Substitutions in a nanobody against acetaldehyde dehydrogenase

Target, acetaldehyde dehydrogenase from Pseudomonadota (possibly one domain of it): MPDRVVFTPSALALTRRLRETFGPLIFHLSGGCCEGSAPMCFRQSDFRVGAQDVRLGMIEGCPFYVGPAQFNYWACCQLTVDVTTDGGDSFSLEAAEGVRFIVRSRLFTDEEVAELEAAGPPPAGPIGPRPTAV

Starting nanobody, numbered sequentially along the chain: QVQLVESGGGLVQAGGSLRLSCAASGFTSNIGRIHWYRQAPGKEREWVAAIVRRSGETHYADSVKGRFTISRDNAKNTVYLQMNSLKPEDTAVYYCNVLKLEDDGVLTDYWGQGTQVTVSA

In silico complex, binder last:
């Protein structure tokens, strides 16, 4: 099954560095619908996940969420998170490093779509207690 | 080229103080934070503190909060770590570090050679 979100080596390195400094992180993409959109990176303790927010994946133990309306735009795409030089003001944790997370996208292939549909929708809302073992 | 040189380490009794310096050169606008790390024998390198170059905002590991203060002198291109109320567990080689996004998109760590801090009981 394909990942809905992947990080480049530089994005992984930046994530590891931020986690060392700030502890557990969370990523949230809540604006923009196009290539070059910027996910926000927060401390988990500083961000409240909405009940409708969709978790696209886990990166280095850090959840990556997208807003529900944004999920409708991105559901057919694999997102690649990369790092670029800071192009403007941002409240994201990486901004003080002089850089910014950005997103690029590609369409899933028909085979990838079939696999994702067979696996069911991604989870929504905050990460709760682990499911009871069955 | 980014270069970092630490100094100010030494031997001190528990409860004492030291001030470390990190002299920096070759910085570009895409280097935002300067970090202190430390490594004790047989342990992994541990993050200690950071300062944002432009704003002066500071961050500390829980193990040093209230005892260590990071500061900067932009005119001298130098970052300081004031270490008070030192404990034997603070014994380590202390390194300064920056993370730079290179022109080819690669994120590179730059490290100094380190300065030894030894705290005797």

All structures and outcomes described here are predictions from a structural model, and none has been verified by measurement.

Problem: What do N30L and G32L together do in the nanobody's CDR1?

Solution: They bring a large predicted loss. Originally, N30 grazes target E97 and G98, and G32 makes a backbone-to-backbone hydrogen bond with E97. With both leucines, the model cannot place the nanobody reliably. A side chain at 32 may obstruct this close approach, but neither substitution can be blamed alone.

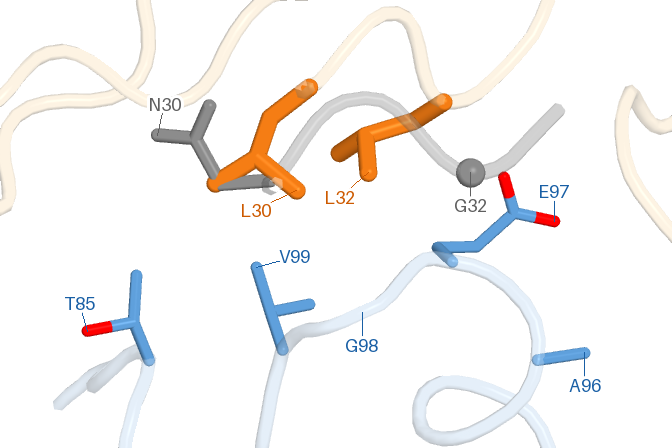
N30L and G32L near target T85 and A96 to V99, with old side chains gray, new ones orange and target residues blue. Throughout, dashed lines are the polar contacts of just the one model drawn; some don't hold up in repeat predictions, and the text doesn't count them.

Problem: How does L101F, in CDR3, compare with the starting sequence?

Solution: It is predicted to weaken binding. L101 rests against target V83, T84, T85 and V99, whereas the phenylalanine design has no dependable binding position. A rigid ring may fit this patch less well than leucine does.

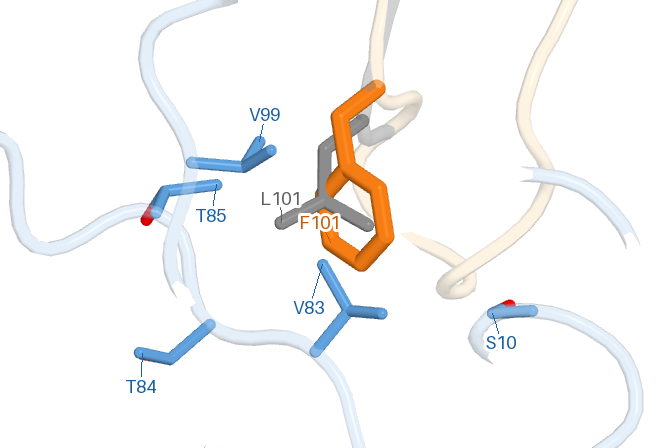
L101F with target S10, V83, T84, T85 and V99.

Problem: What follows from D109Y in CDR3?

Solution: The design is far less likely to bind, by the model. D109 forms a salt bridge with target R17, and with tyrosine the arrangement of the complex becomes uncertain. Removing the negative charge is a plausible cause.

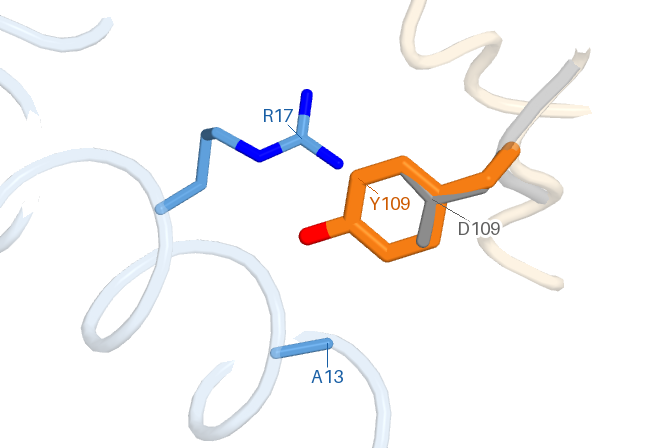
D109Y, overlaid on the earlier pose, with target A13 and R17.

Problem: What is the effect of L107V in CDR3?

Solution: The predicted loss is large. L107 lies against S10, A13 and L14 on a target helix, and its backbone hydrogen-bonds to S10. The valine design finds no convincing placement, perhaps because the shorter side chain cannot reach across this surface.

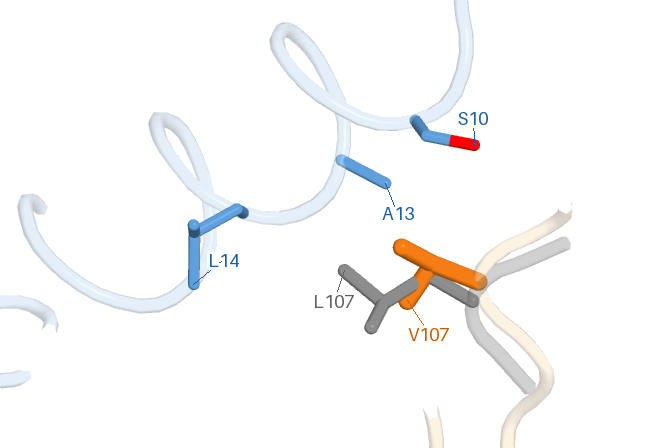
L107V beside target S10, A13 and L14.

Problem: How does the nanobody respond to V98W in CDR3?

Solution: Binding is predicted to weaken sharply. V98 has no lasting contact with the target, so the contacts do not explain why the model can no longer dock the design with confidence. Tryptophan might disturb the loop's own shape.

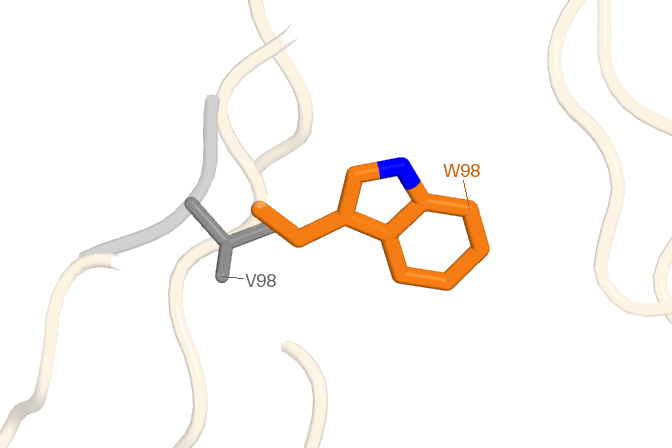
V98W overlaid on the earlier pose, with no target residue near enough to draw.

Problem: What does L107E do in CDR3?

Solution: It causes a large predicted loss. The packing of L107 on target S10, A13 and L14 gives way to an uncertain complex. Glutamate is long enough, but its charge probably suits this mostly nonpolar patch poorly.

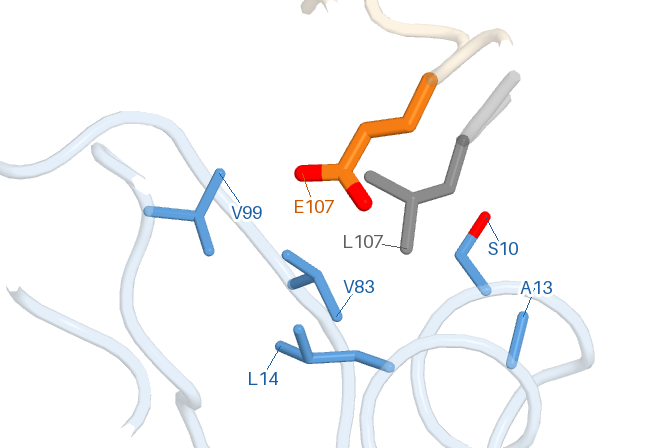
L107E, overlaid on the earlier pose, with target S10, A13, L14, V83 and V99.

Problem: How does L99E, in CDR3, fare?

Solution: By the model, this design is much less likely to bind. L99 leans on target R17. Glutamate could in principle pair with that arginine, yet no reliable binding position emerges. Nonpolar contact with R17 may matter more here than an opposite charge.

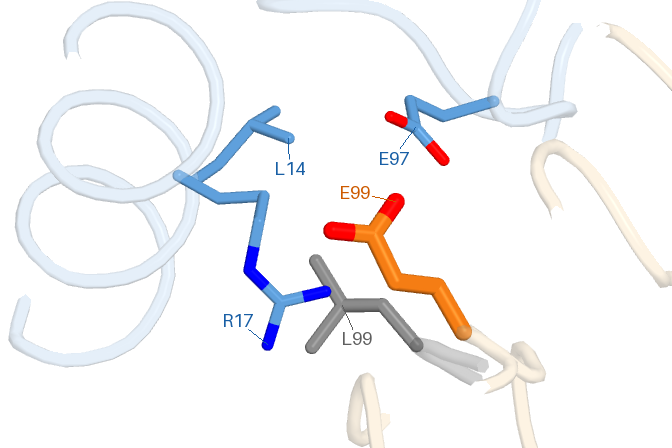
L99E, overlaid on the earlier pose, with target L14, R17 and E97.

Problem: What happens when R33K in CDR1 is combined with V106M in CDR3?

Solution: The pair is predicted to weaken binding greatly, so the starting nanobody remains the parent sequence. R33 packs against target F22, A96 and E97, forms a salt bridge with E97 and hydrogen-bonds to the L93 backbone. V106 only brushes target S10. Although lysine keeps the charge, the new design cannot be placed reliably, and the two effects cannot be separated.

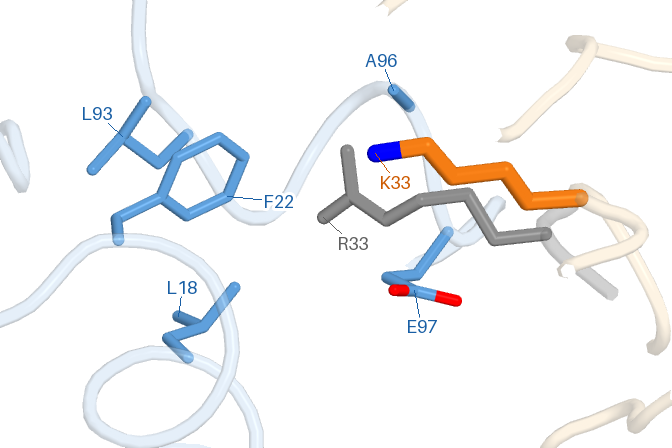
R33K among target L18, F22, L93, A96 and E97.

Problem: What comes of I31T in CDR1?

Solution: It gives a predicted gain, and this design becomes the parent sequence. I31 skims target E97, while T31 makes no steady contact. Nearby, nanobody R33 acquires a backbone-to-backbone hydrogen bond with target A96. The benefit may be indirect, with the smaller, more polar residue letting the loop settle.

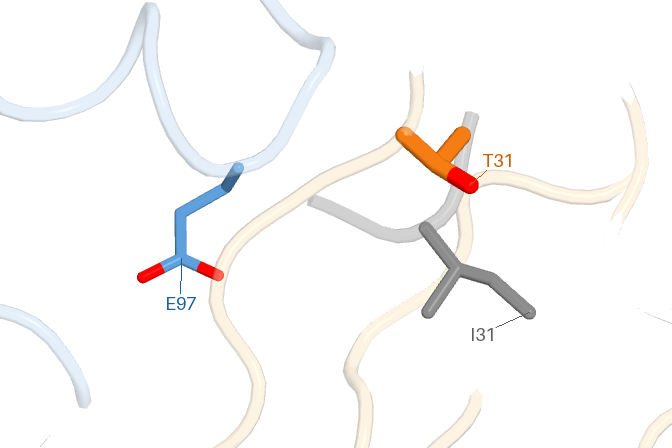
I31T beside target E97.

Problem: How do H35R in CDR1 and H59W in CDR2 affect this parent sequence?

Solution: Together they are predicted to strengthen binding, and both are carried forward. The H35 hydrogen bond to target E97 becomes a salt bridge from R35, though this puts a positive charge near target R17. H59 contacts target F22 in the parent sequence, and the broader W59 covers T21 as well. Either change could supply the gain.

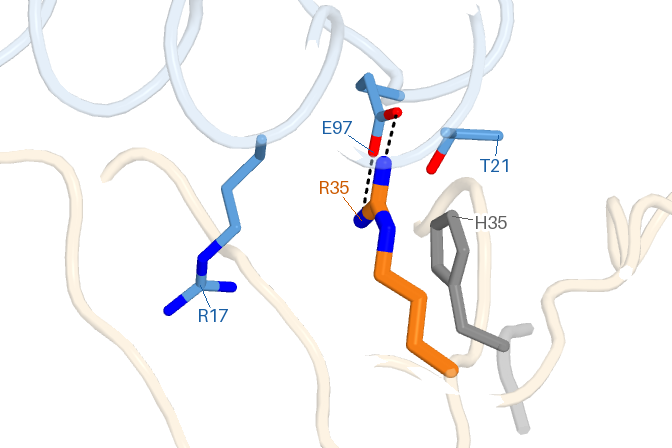
H35R with target R17, T21 and E97.

Problem: What is the effect of R33M in CDR1?

Solution: The predicted gain is large, and M33 joins the parent sequence. Methionine keeps the packing on target F22, A96 and E97 but gives up the E97 salt bridge and the hydrogen bond to L93. Meanwhile, nanobody T31 meets target G98, the G32 backbone bonds to that of target A96, and R35 hydrogen-bonds to target T21. With R35 already pairing with E97, a flexible, uncharged side chain probably suits this partly hydrophobic site better.

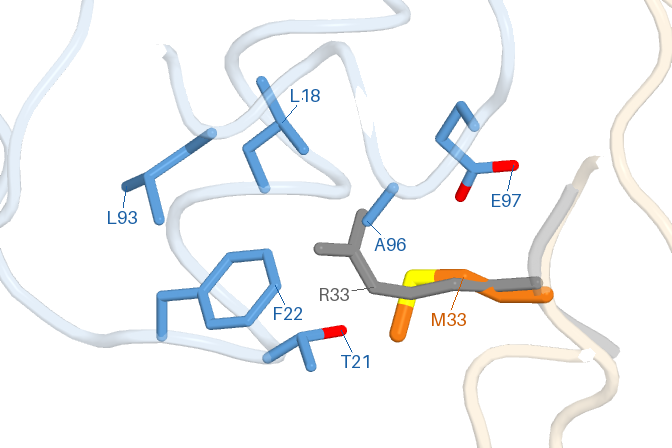
R33M among target L18, T21, F22, L93, A96 and E97.

Problem: What happens with G32I in CDR1 plus W59Y in CDR2?

Solution: The model makes this design far less likely to bind, and neither substitution is kept. I32 presses on target E97 and V99 in place of glycine's backbone bond to A96. Nanobody T31 loses target G98, and M33 loses target A96. Y59 still covers target T21 and F22 but not R43. The pattern suggests that bulk at 32 displaces CDR1, although that substitution is not tested alone.

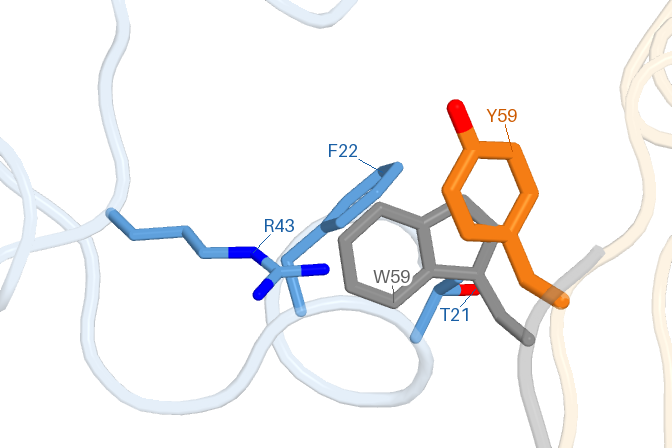
W59Y with target T21, F22 and R43.

Problem: How does L107I, in CDR3, compare with the parent sequence?

Solution: Predicted binding is about the same, and leucine stays. Isoleucine holds on to target S10 and L14 but not A13, while nanobody L99 gains contact with target E97. Since valine fares badly in an earlier background, the position seems to need a nonpolar side chain of about leucine's size.

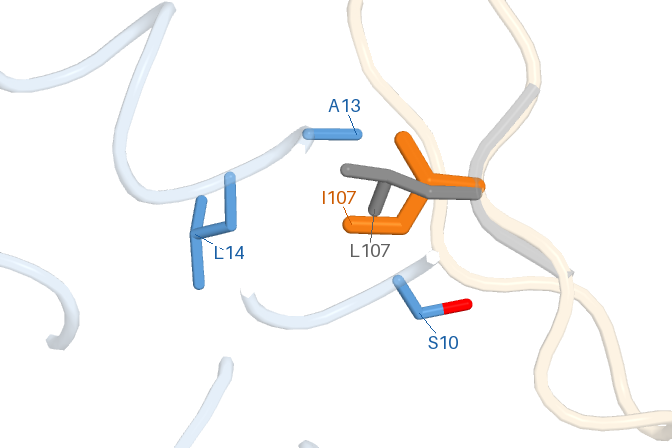
L107I beside target S10, A13 and L14.

Problem: What does W59H, which restores the original CDR2 residue, do?

Solution: There is no clear predicted gain or loss, so W59 remains. Histidine touches target T21 and F22 without reaching R43. Nanobody G32 also loses its bond to target A96, and M33 its contact with target F22. This tolerance hints that H35R contributes more to the earlier paired gain, though the background now includes M33.

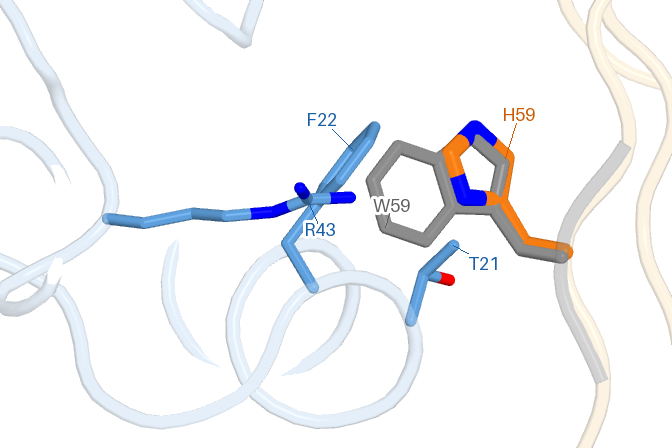
W59H with target T21, F22 and R43.

Problem: What follows from L101E in CDR3?

Solution: It is predicted to weaken binding and is dropped. Glutamate retains leucine's contacts with target T84, T85 and V99 and adds a hydrogen bond to the T85 backbone, but it loses V83. Elsewhere, nanobody R35 gains packing on target R17, and L107 parts from target A13. The new bond apparently does not repay the cost of placing a charge on a partly nonpolar surface.

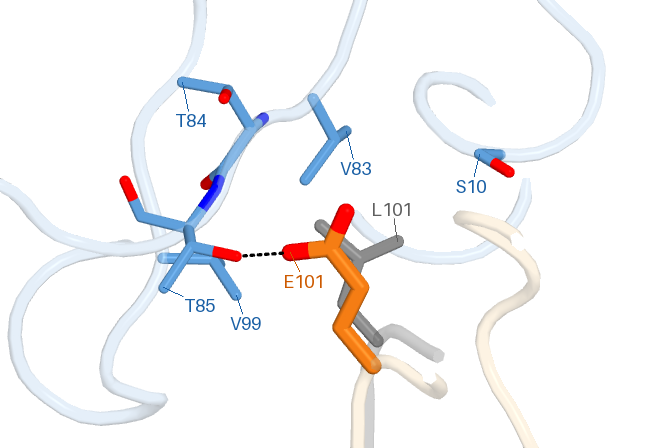
L101E with target S10, V83, T84, T85 and V99.

Problem: How does the nanobody respond to G105E in CDR3?

Solution: It is about as likely to bind, by the model, and glycine is retained. Either residue hydrogen-bonds to target S10 through its backbone. Nanobody R54 gains a hydrogen bond to the target G87 backbone, and D104 packs against and bonds to target T84. However, L101 loses its packing on target T85, and L107 its packing on target S10, so the shifts may cancel.

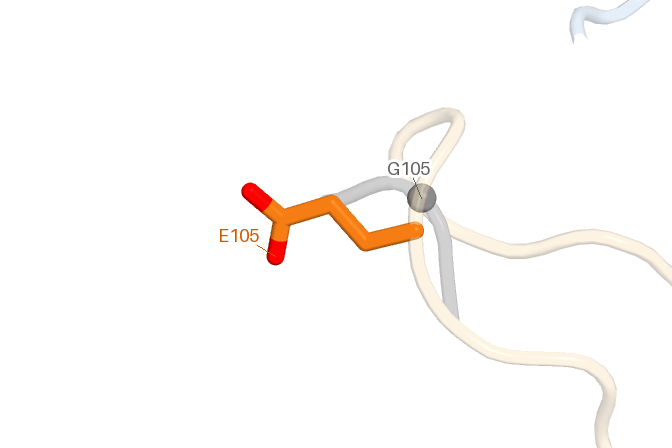
G105E, with no target residue near enough to draw.

Problem: What comes of V106L in CDR3?

Solution: Predicted binding is essentially unchanged, and the parent sequence stands. Valine and leucine both only graze target S10, which probably leaves the extra carbon little to contribute.

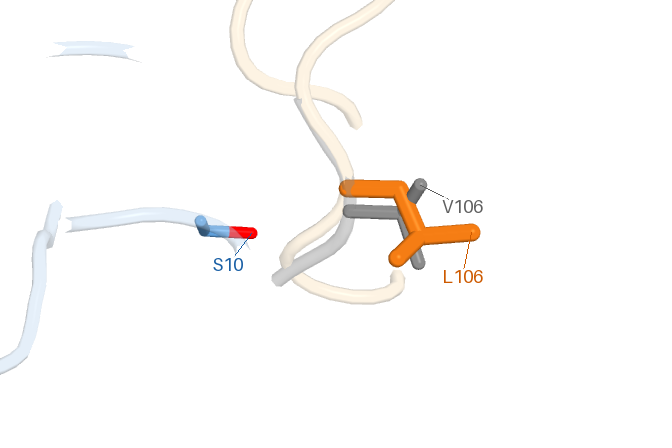
V106L beside target S10.

The best design overall carries I31T, R33M, H35R and H59W. It shows a large predicted gain over the start, and its interface is modelled with confidence.

Final sequence: QVQLVESGGGLVQAGGSLRLSCAASGFTSNTGMIRWYRQAPGKEREWVAAIVRRSGETWYADSVKGRFTISRDNAKNTVYLQMNSLKPEDTAVYYCNVLKLEDDGVLTDYWGQGTQVTVSA

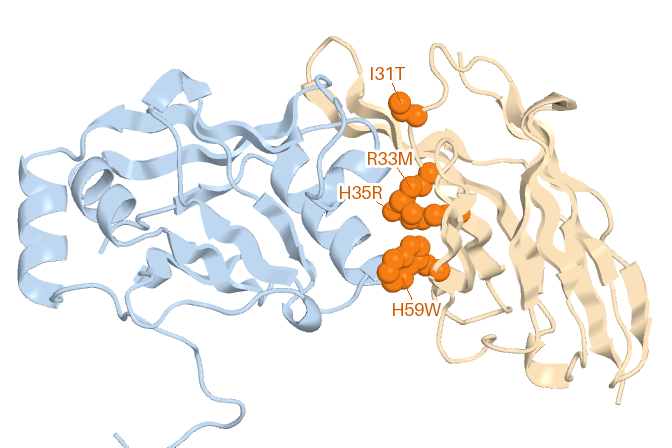
The final complex, with the target pale blue, the nanobody pale orange and side chains that differ from the start as orange spheres.

Against this target, the predictions favor a CDR1 that lies close to target A96, E97 and G98. That means threonine at 31, glycine at 32, and methionine at 33 against target F22, with arginine at 35 supplying the salt bridge to E97. Nanobody V52 adds contact with target A96. Around target R17, they favor acidic D109, nonpolar L99 and hydrogen bonds from Y37 and N97. Nanobody W47 covers target E20 and T21, while either tryptophan or histidine at 59 serves against T21 and F22. The roles of nanobody positions 37, 47, 52 and 97 rest on modelled contacts alone, since none is varied.

In CDR3, the predictions favor medium-sized aliphatic side chains: leucine at 101 on the patch around target V83 and V99, and leucine or isoleucine at 107 against target S10 and L14. Positions 105 and 106 tolerate the single substitutions tried. The nanobody changes to avoid are glutamate at 99, 101 or 107, shortening 107 to valine, the aromatic replacements tried at 98, 101 and 109, and probably any bulky side chain at 32.